The target is the UPF0122 protein DWX20_04690 from Erysipelotrichaceae.

Target sequence: MQSKLYYNSLLDFYEKLLTQKQQEICNFYFRDDLSLQEISELVSTSRAAIHDTIKRCRIELDSYEEKLCMHASYTKRCKLYDKIRKVGSAKVVKLIDQCLDTEID

Starting nanobody, numbered sequentially along the chain: EVQLVESGGGLVQAGGSLGLSCSASGLTSGKYDSGWYRQAPGKQREFVARIDYGGSTGYADTVKGRFTISRDNAKNTVYLQMNSLKPEDTAVYYCSSYEKFRGYYWGQGTLVTVSS

The predicted pose of the binder on its target:
């Protein structure tokens, strides 16, 4: 089973593809690390309904990553950027940082 | 490297007030969401308060109305003002920060003891 940290990373790429209600509950659960009980008190919704929403969000996020691979590709590129920084000239490192800026902004 | 340092913990009488701060260094974008959590001995860590980069806040029901989270983006510092303290507020308080695409960072914690 994938960790909360992993799904938090997927939310960085895909959260806008979820409904607003899904975003709210998933941000509480994955980003803020609230328990189901804590979330149910904040949004006045049963623990069972929150659990179902989180389950659906995991499935949708997994489907987006399987099709789009934005998180996996970013992770691979970051490893390569780090290797280039270690051997590159100051001019090369500056260009690598510009590449990274285009991916974050 | 990103480091979070909590300060302001200590011993305080019930009914009193205490202000915590969390200073962040090494953040790359300056755009980060922050939160406060606490853990009493023998209990699970629980959510206390959050503040996003835009300043929107949220609180656990147990502290709502008594605690206030705020931030100073120029200083990369997040604050927790705790008023009307109760013995039940005794815990180690941890700050956290999340930088999008970069990850989570946690402080080492600061102890708050509320005596009756």
């Amino acid at each position: 089973m994938q960790s909360k940290l992993y799904y938090n990373s997927l939310l960085d790429f895909y959260e806008k593809l979820l409904t607003q209600k899904q975003q709210e509950i998933c941000n509480f659960y994955f980003r803020d690390d609230l328990s189901l009980q804590e979330i149910s008190e904040l949004v006045s919704t049963s623990r069972a309904a929150i659990h179902d929403t989180i389950k659906r969000c995991r499935i949708e996020l997994d489907s987006y990553e399987e099709k789009l691979c934005m998180h996996a590709s970013y992770t691979k590129r970051c490893k390569l950027y780090d290797k280039i920084r270690k051997v590159g000239s100051a001019k090369v490192v500056k260009l690598i940082d510009q590449c990274l800026d285009t991916e974050i902004d | 490297e990103v480091q979070l340092v909590e300060s302001g913990g200590g011993l305080v009488q019930a009914g009193g007030s205490l202000g915590l701060s969390c200073s962040a260094s090494g953040l790359t974008s300056g755009k980060y969401d922050s939160g406060w959590y606490r853990q009493a001995p023998g209990k699970q860590r629980e959510f206390v308060a959050r503040i996003d980069y835009g300043g929107s806040t949220g609180y656990a029901d147990t502290v709502k109305g008594r605690f206030t989270i705020s931030r100073d983006n120029a200083k990369n510092t997040v604050y927790l003002q705790m008023n009307s303290l109760k013995p039940e507020d005794t815990a180690v308080y941890y700050c956290s920060s999340y930088e999008k695409f970069r990850g989570y960072y946690w402080g080492q914690g600061t102890l708050v003891t509320v005596s009756s």

All structures and effects described here come from computation, not from experiment.

The first step, Asp33Arg+Arg102His+Tyr104Trp, is predicted to be deleterious. In the starting nanobody, Tyr104 of CDR3 rests against target Leu5, Asn8 and Arg31 and hydrogen-bonds to the Arg31 backbone, while the other two residues only graze the target. The variant cannot be placed reliably, so no contacts explain the loss, and the starting design remains the baseline.

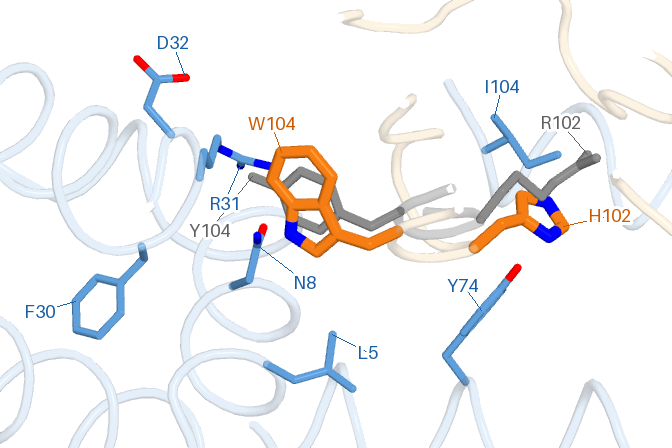
Tyr104Trp and Arg102His near target Arg31 and Ile104, with old side chains gray, new ones orange and target residues blue. The close-ups each come from a single predicted structure, whose polar contacts are dashed; only those that persist from model to model count as bonds in the text.

Gly58Phe+Tyr59Arg+Phe101Lys is predicted to be beneficial and becomes the baseline. In CDR2, Phe58 supplies a ring against target Phe28 where glycine had no side chain, while position 59 stays peripheral. In CDR3, Lys101 keeps the backbone hydrogen bond to target Asp12, lies along Phe13 and Tyr74, and adds a hydrogen bond to the Glu103 backbone. Binder Lys100 also gains a salt bridge with target Glu15. Added nonpolar contact and a better match to an acidic surface may both contribute.

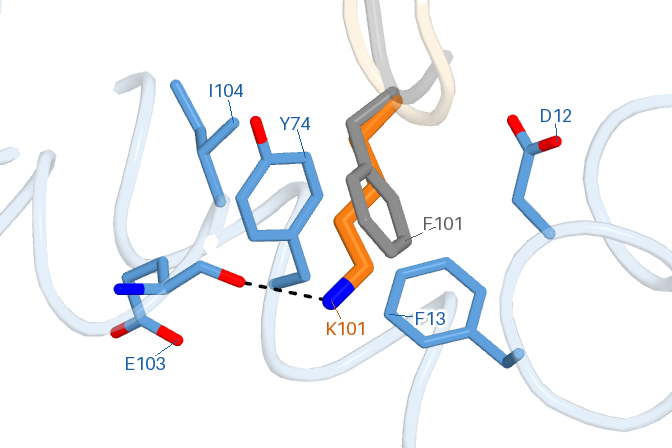
Phe101Lys with target Asp12, Phe13, Tyr74 and Glu103.

Arg102Asn+Tyr104Phe is expected to hurt and is discarded. The shorter Asn102 largely withdraws from target Ile104. Phe104 still meets target Arg31 but, lacking a hydroxyl, no longer hydrogen-bonds to its backbone. Binder Asp33 gains a salt bridge with Arg31, although binder Arg50 now sits near that same positive charge.

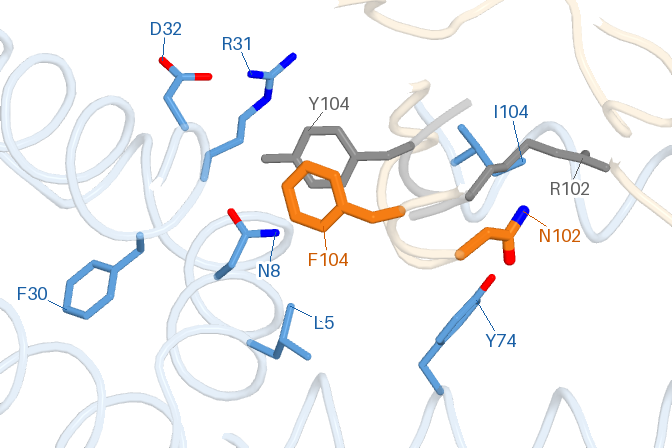
Arg102Asn and Tyr104Phe with target Leu5, Arg31 and Ile104.

The next step, Phe58His+Arg102Leu, is predicted to be severely damaging. It replaces the binder residues that cover target Phe28 and Ile104. A smaller, more polar histidine may suit Phe28 poorly, but without a dependable model of the complex this is conjecture.

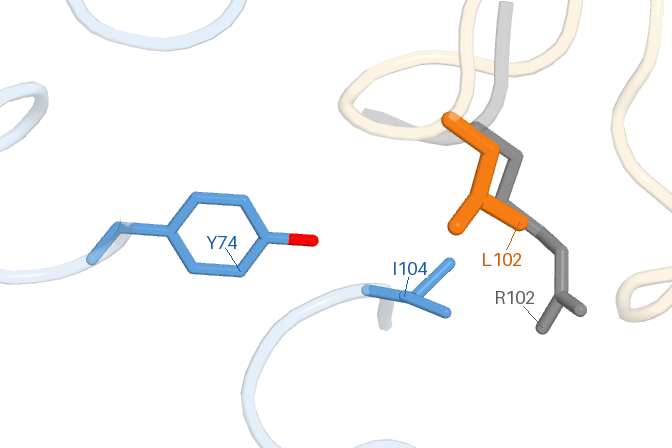
Arg102Leu with target Tyr74 and Ile104.

Arg50Tyr+Tyr98Phe is predicted to be strongly deleterious. In the baseline, Arg50 of CDR2 forms a salt bridge with target Asp32, and Tyr98 of CDR3 hydrogen-bonds to target Asn8 and Asp12. The pair removes both the charge and the hydroxyl, and no trustworthy binding geometry emerges to show which matters more.

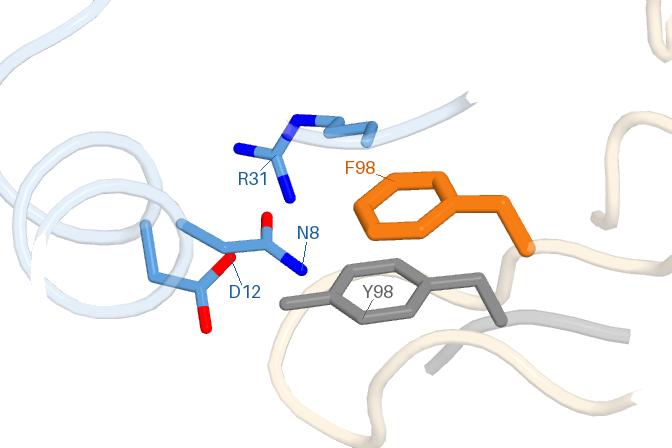
Tyr98Phe with target Asn8, Asp12 and Arg31.

Glu99Ala, in CDR3, is expected to help and is carried forward. Neither side chain makes a lasting contact with the target, so contacts do not explain the gain. Removing a negative charge from a loop that faces target Asp12 and Glu15 may ease repulsion, or alanine may favor the loop's bound shape.

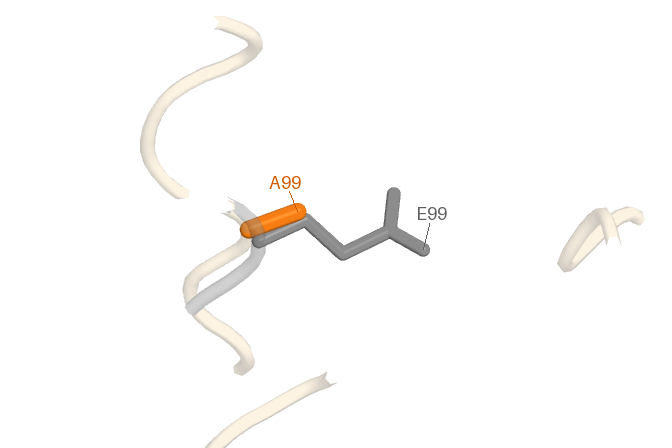
Glu99Ala, with no target residue close enough to be drawn.

For Gly30Tyr+Tyr98Gly, the predicted effect is highly damaging. Tyr30 in CDR1 reaches target Ile104, but Gly98 gives up the hydrogen bond to target Asp12 and the ring's contact with Asp12 and Arg31. Binder Tyr104 also loses its hold on Arg31. A new contact at the edge apparently cannot repay these central losses.

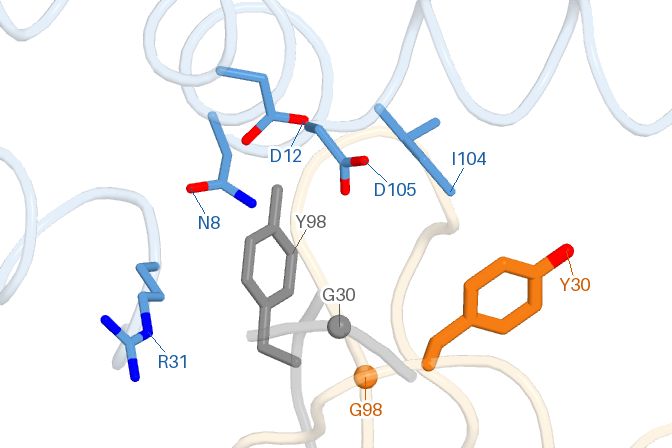
Gly30Tyr and Tyr98Gly with target Asp12, Arg31 and Ile104.

Gly30Ser+Arg50Ile+Tyr98Phe is predicted to be deleterious. Ser30 stays clear of the target, and Ile50 touches target Asp32 without balancing its charge, while binder Asp33 now lies near that carboxylate. Phe98 remains against target Arg31 but cannot hydrogen-bond to Asp12. Two target aspartates thus lose polar partners, a plausible cause.

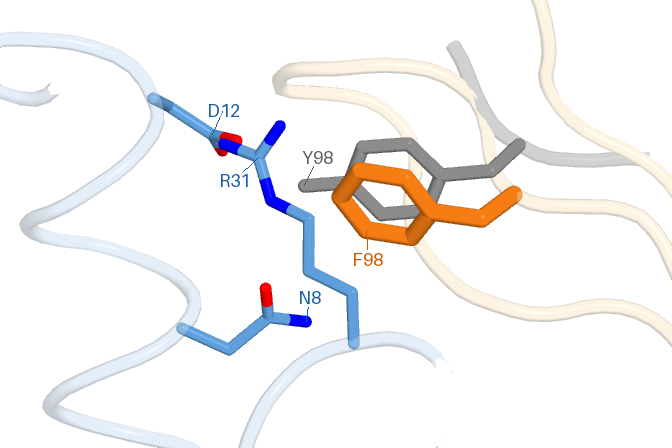
Tyr98Phe with target Asn8, Asp12 and Arg31.

Asp33Arg+Arg50Leu is predicted to be advantageous and gives the next baseline. Arg33 in CDR1 takes over the salt bridge with target Asp32 and extends along Asn27 and Arg31. Leu50 nestles against target Phe28 and Leu34 as well as Asp32. The pair seems to relocate a positive charge while giving a hydrophobic patch a matching side chain. Asp33Arg also appeared in the discarded first step, so the accompanying substitutions evidently matter.

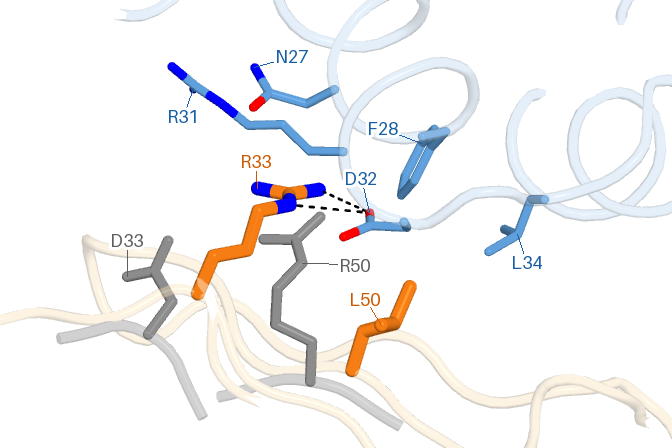
Asp33Arg and Arg50Leu with target Asn27, Phe28, Asp32 and Leu34.

The step Arg33Ser+Phe58Tyr+Arg102Lys is expected to hurt. Tyr58 still covers target Phe28 and Leu42, and Lys102 still meets target Ile104. The clearest losses are all of Arg33's contacts and that of framework Phe47 with target Glu38, though the two conservative substitutions may carry costs of their own.

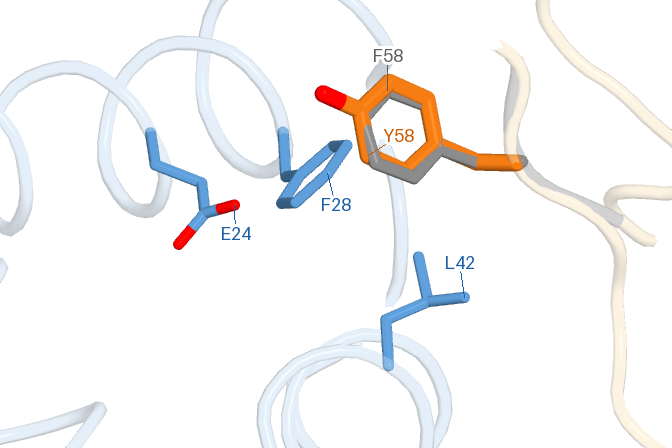
Phe58Tyr with target Glu24, Phe28 and Leu42.

Arg33Ser+Tyr104Ser is predicted to be neutral, leaving the baseline unchanged. The salt bridge with target Asp32 disappears, as do the tyrosine's hydrogen bonds to target Asn8 and the backbone of Phe30 and Arg31. The contacts do not explain why so much can be spared. Either both side chains contribute little or their effects offset, and losing Arg33 may not account for the previous result.

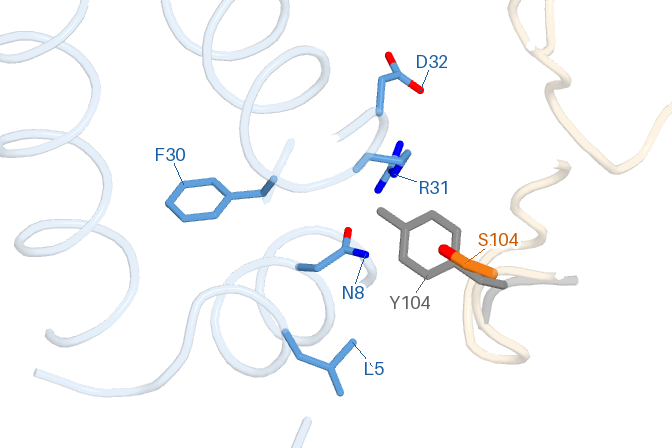
Tyr104Ser with target Leu5, Asn8, Phe30 and Arg31.

Arg102Met+Tyr104Trp is predicted to be tolerated, without a gain that would replace the baseline. Methionine preserves the contact with target Ile104, suggesting that the charge at position 102 is dispensable. Trp104 keeps a hydrogen bond to the target's Arg31 backbone and trades contact with Leu5 for contact with target Asp33.

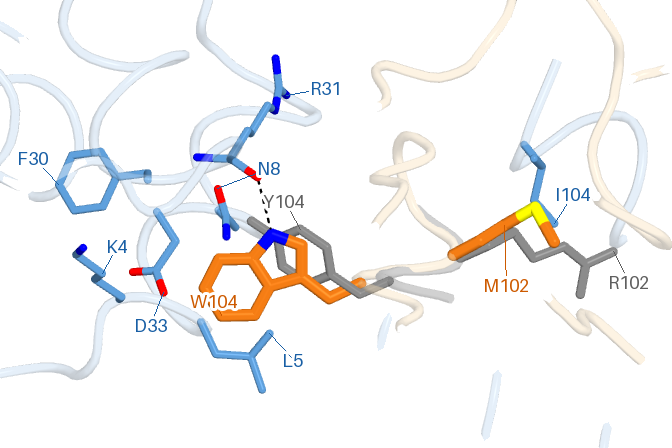
Arg102Met and Tyr104Trp with target Leu5, Arg31, Asp33 and Ile104.

With Tyr98Gln+Lys100Asn, the predicted effect is neutral and the baseline stands. Gln98 hydrogen-bonds to target Asn8 instead of Asp12 and still lies against Arg31. Asn100 loses the salt bridge with target Glu15, but bonds to the Asp12 backbone and removes a positive charge from beside Arg31. The two amides appear to provide a comparable polar network.

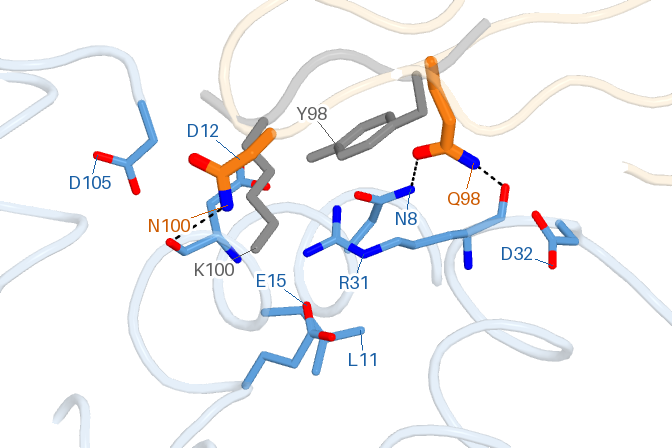
Tyr98Gln and Lys100Asn with target Asn8, Asp12, Glu15 and Arg31.

Arg33Gln+Tyr53Thr+Tyr98Gly is predicted to be damaging. Gln33 replaces the salt bridge with hydrogen bonds to target Arg31 and Asp32, and Thr53 in CDR2 forfeits only slight contacts. Gly98 again leaves its site among target Asn8, Asp12 and Arg31 empty, which is the likeliest cost, although it is not isolated.

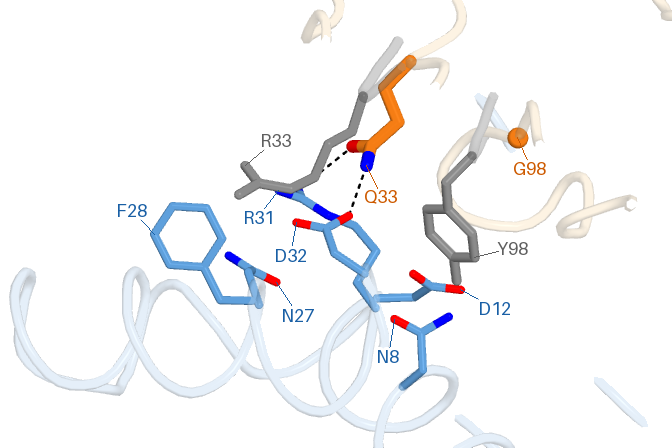
Arg33Gln and Tyr98Gly with target Asn8, Asp12, Arg31 and Asp32.

Arg33Asp+Leu50Met+Tyr98Arg is expected to hurt badly. Binder Asp33 forms a salt bridge with target Arg31, and Arg98 forms one with target Asp12. However, Met50 loses the leucine's fit against target Phe28 and Leu34, Arg98 no longer rests on Arg31, and target Asp32 loses its charge partner. New ion pairs seem a poor exchange for close fit here.

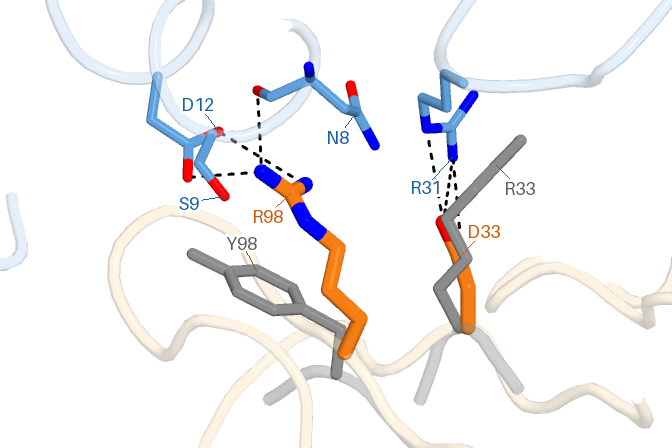
Tyr98Arg and Arg33Asp with target Asn8, Asp12 and Arg31, the old binder superimposed on the new pose.

Lys100Arg+Tyr104Ser is predicted to be beneficial and is retained. Arg100 keeps both the salt bridge with target Glu15 and the proximity to Arg31, while Ser104 leaves the interface. No new contact explains the gain. The guanidinium group may engage Glu15 better, or the small serine may let CDR3 settle more comfortably.

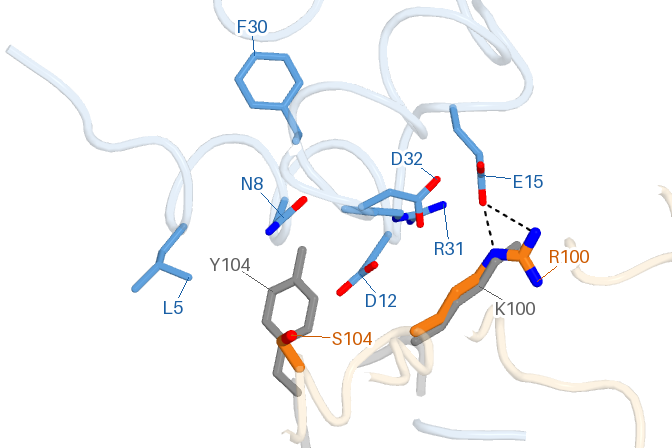
Lys100Arg and Tyr104Ser with target Asn8, Asp12, Glu15 and Arg31.

This last baseline is the best design overall, with a confidently modelled interface and a large predicted improvement over the start. It carries Asp33Arg+Arg50Leu+Gly58Phe+Tyr59Arg+Glu99Ala+Lys100Arg+Phe101Lys+Tyr104Ser.

Final sequence: EVQLVESGGGLVQAGGSLGLSCSASGLTSGKYRSGWYRQAPGKQREFVALIDYGGSTFRADTVKGRFTISRDNAKNTVYLQMNSLKPEDTAVYYCSSYARKRGSYWGQGTLVTVSS

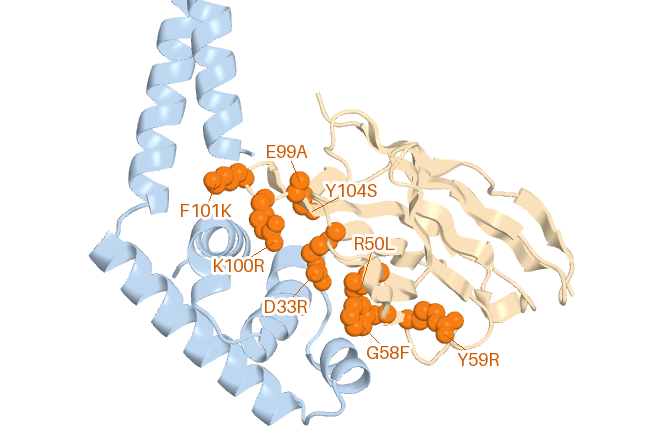
The final complex, with the target pale blue, the binder pale orange and side chains that differ from the start as orange spheres.

Against this target, the predictions favor covering the hydrophobic patch of Phe28, Leu34 and Leu42 with nonpolar side chains, here binder Phe47, Leu50 and Phe58. The neighboring acids take polar partners: target Asp32 pairs with binder Arg33 and, through its backbone, with Tyr37, while target Asp33 pairs with binder Arg45. The framework residues among these were never varied, and Arg33 could be spared in one combination.

In CDR3, the predictions favor a residue at 98 that both rests against target Arg31 and hydrogen-bonds to Asp12 or Asn8, as tyrosine does and glutamine does alongside Asn100. They also favor alanine over glutamate at 99, arginine at 100 facing target Glu15, lysine at 101 spanning target Asp12, Phe13 and Glu103, and a long side chain at 102 against target Ile104. Position 104 needs no large ring. The combinations to avoid are those that put glycine, phenylalanine or arginine at 98, uncover the hydrophobic patch, or bring binder acids back beside the target's own. Because most substitutions were made in groups, these preferences are firmer for combinations than for single residues.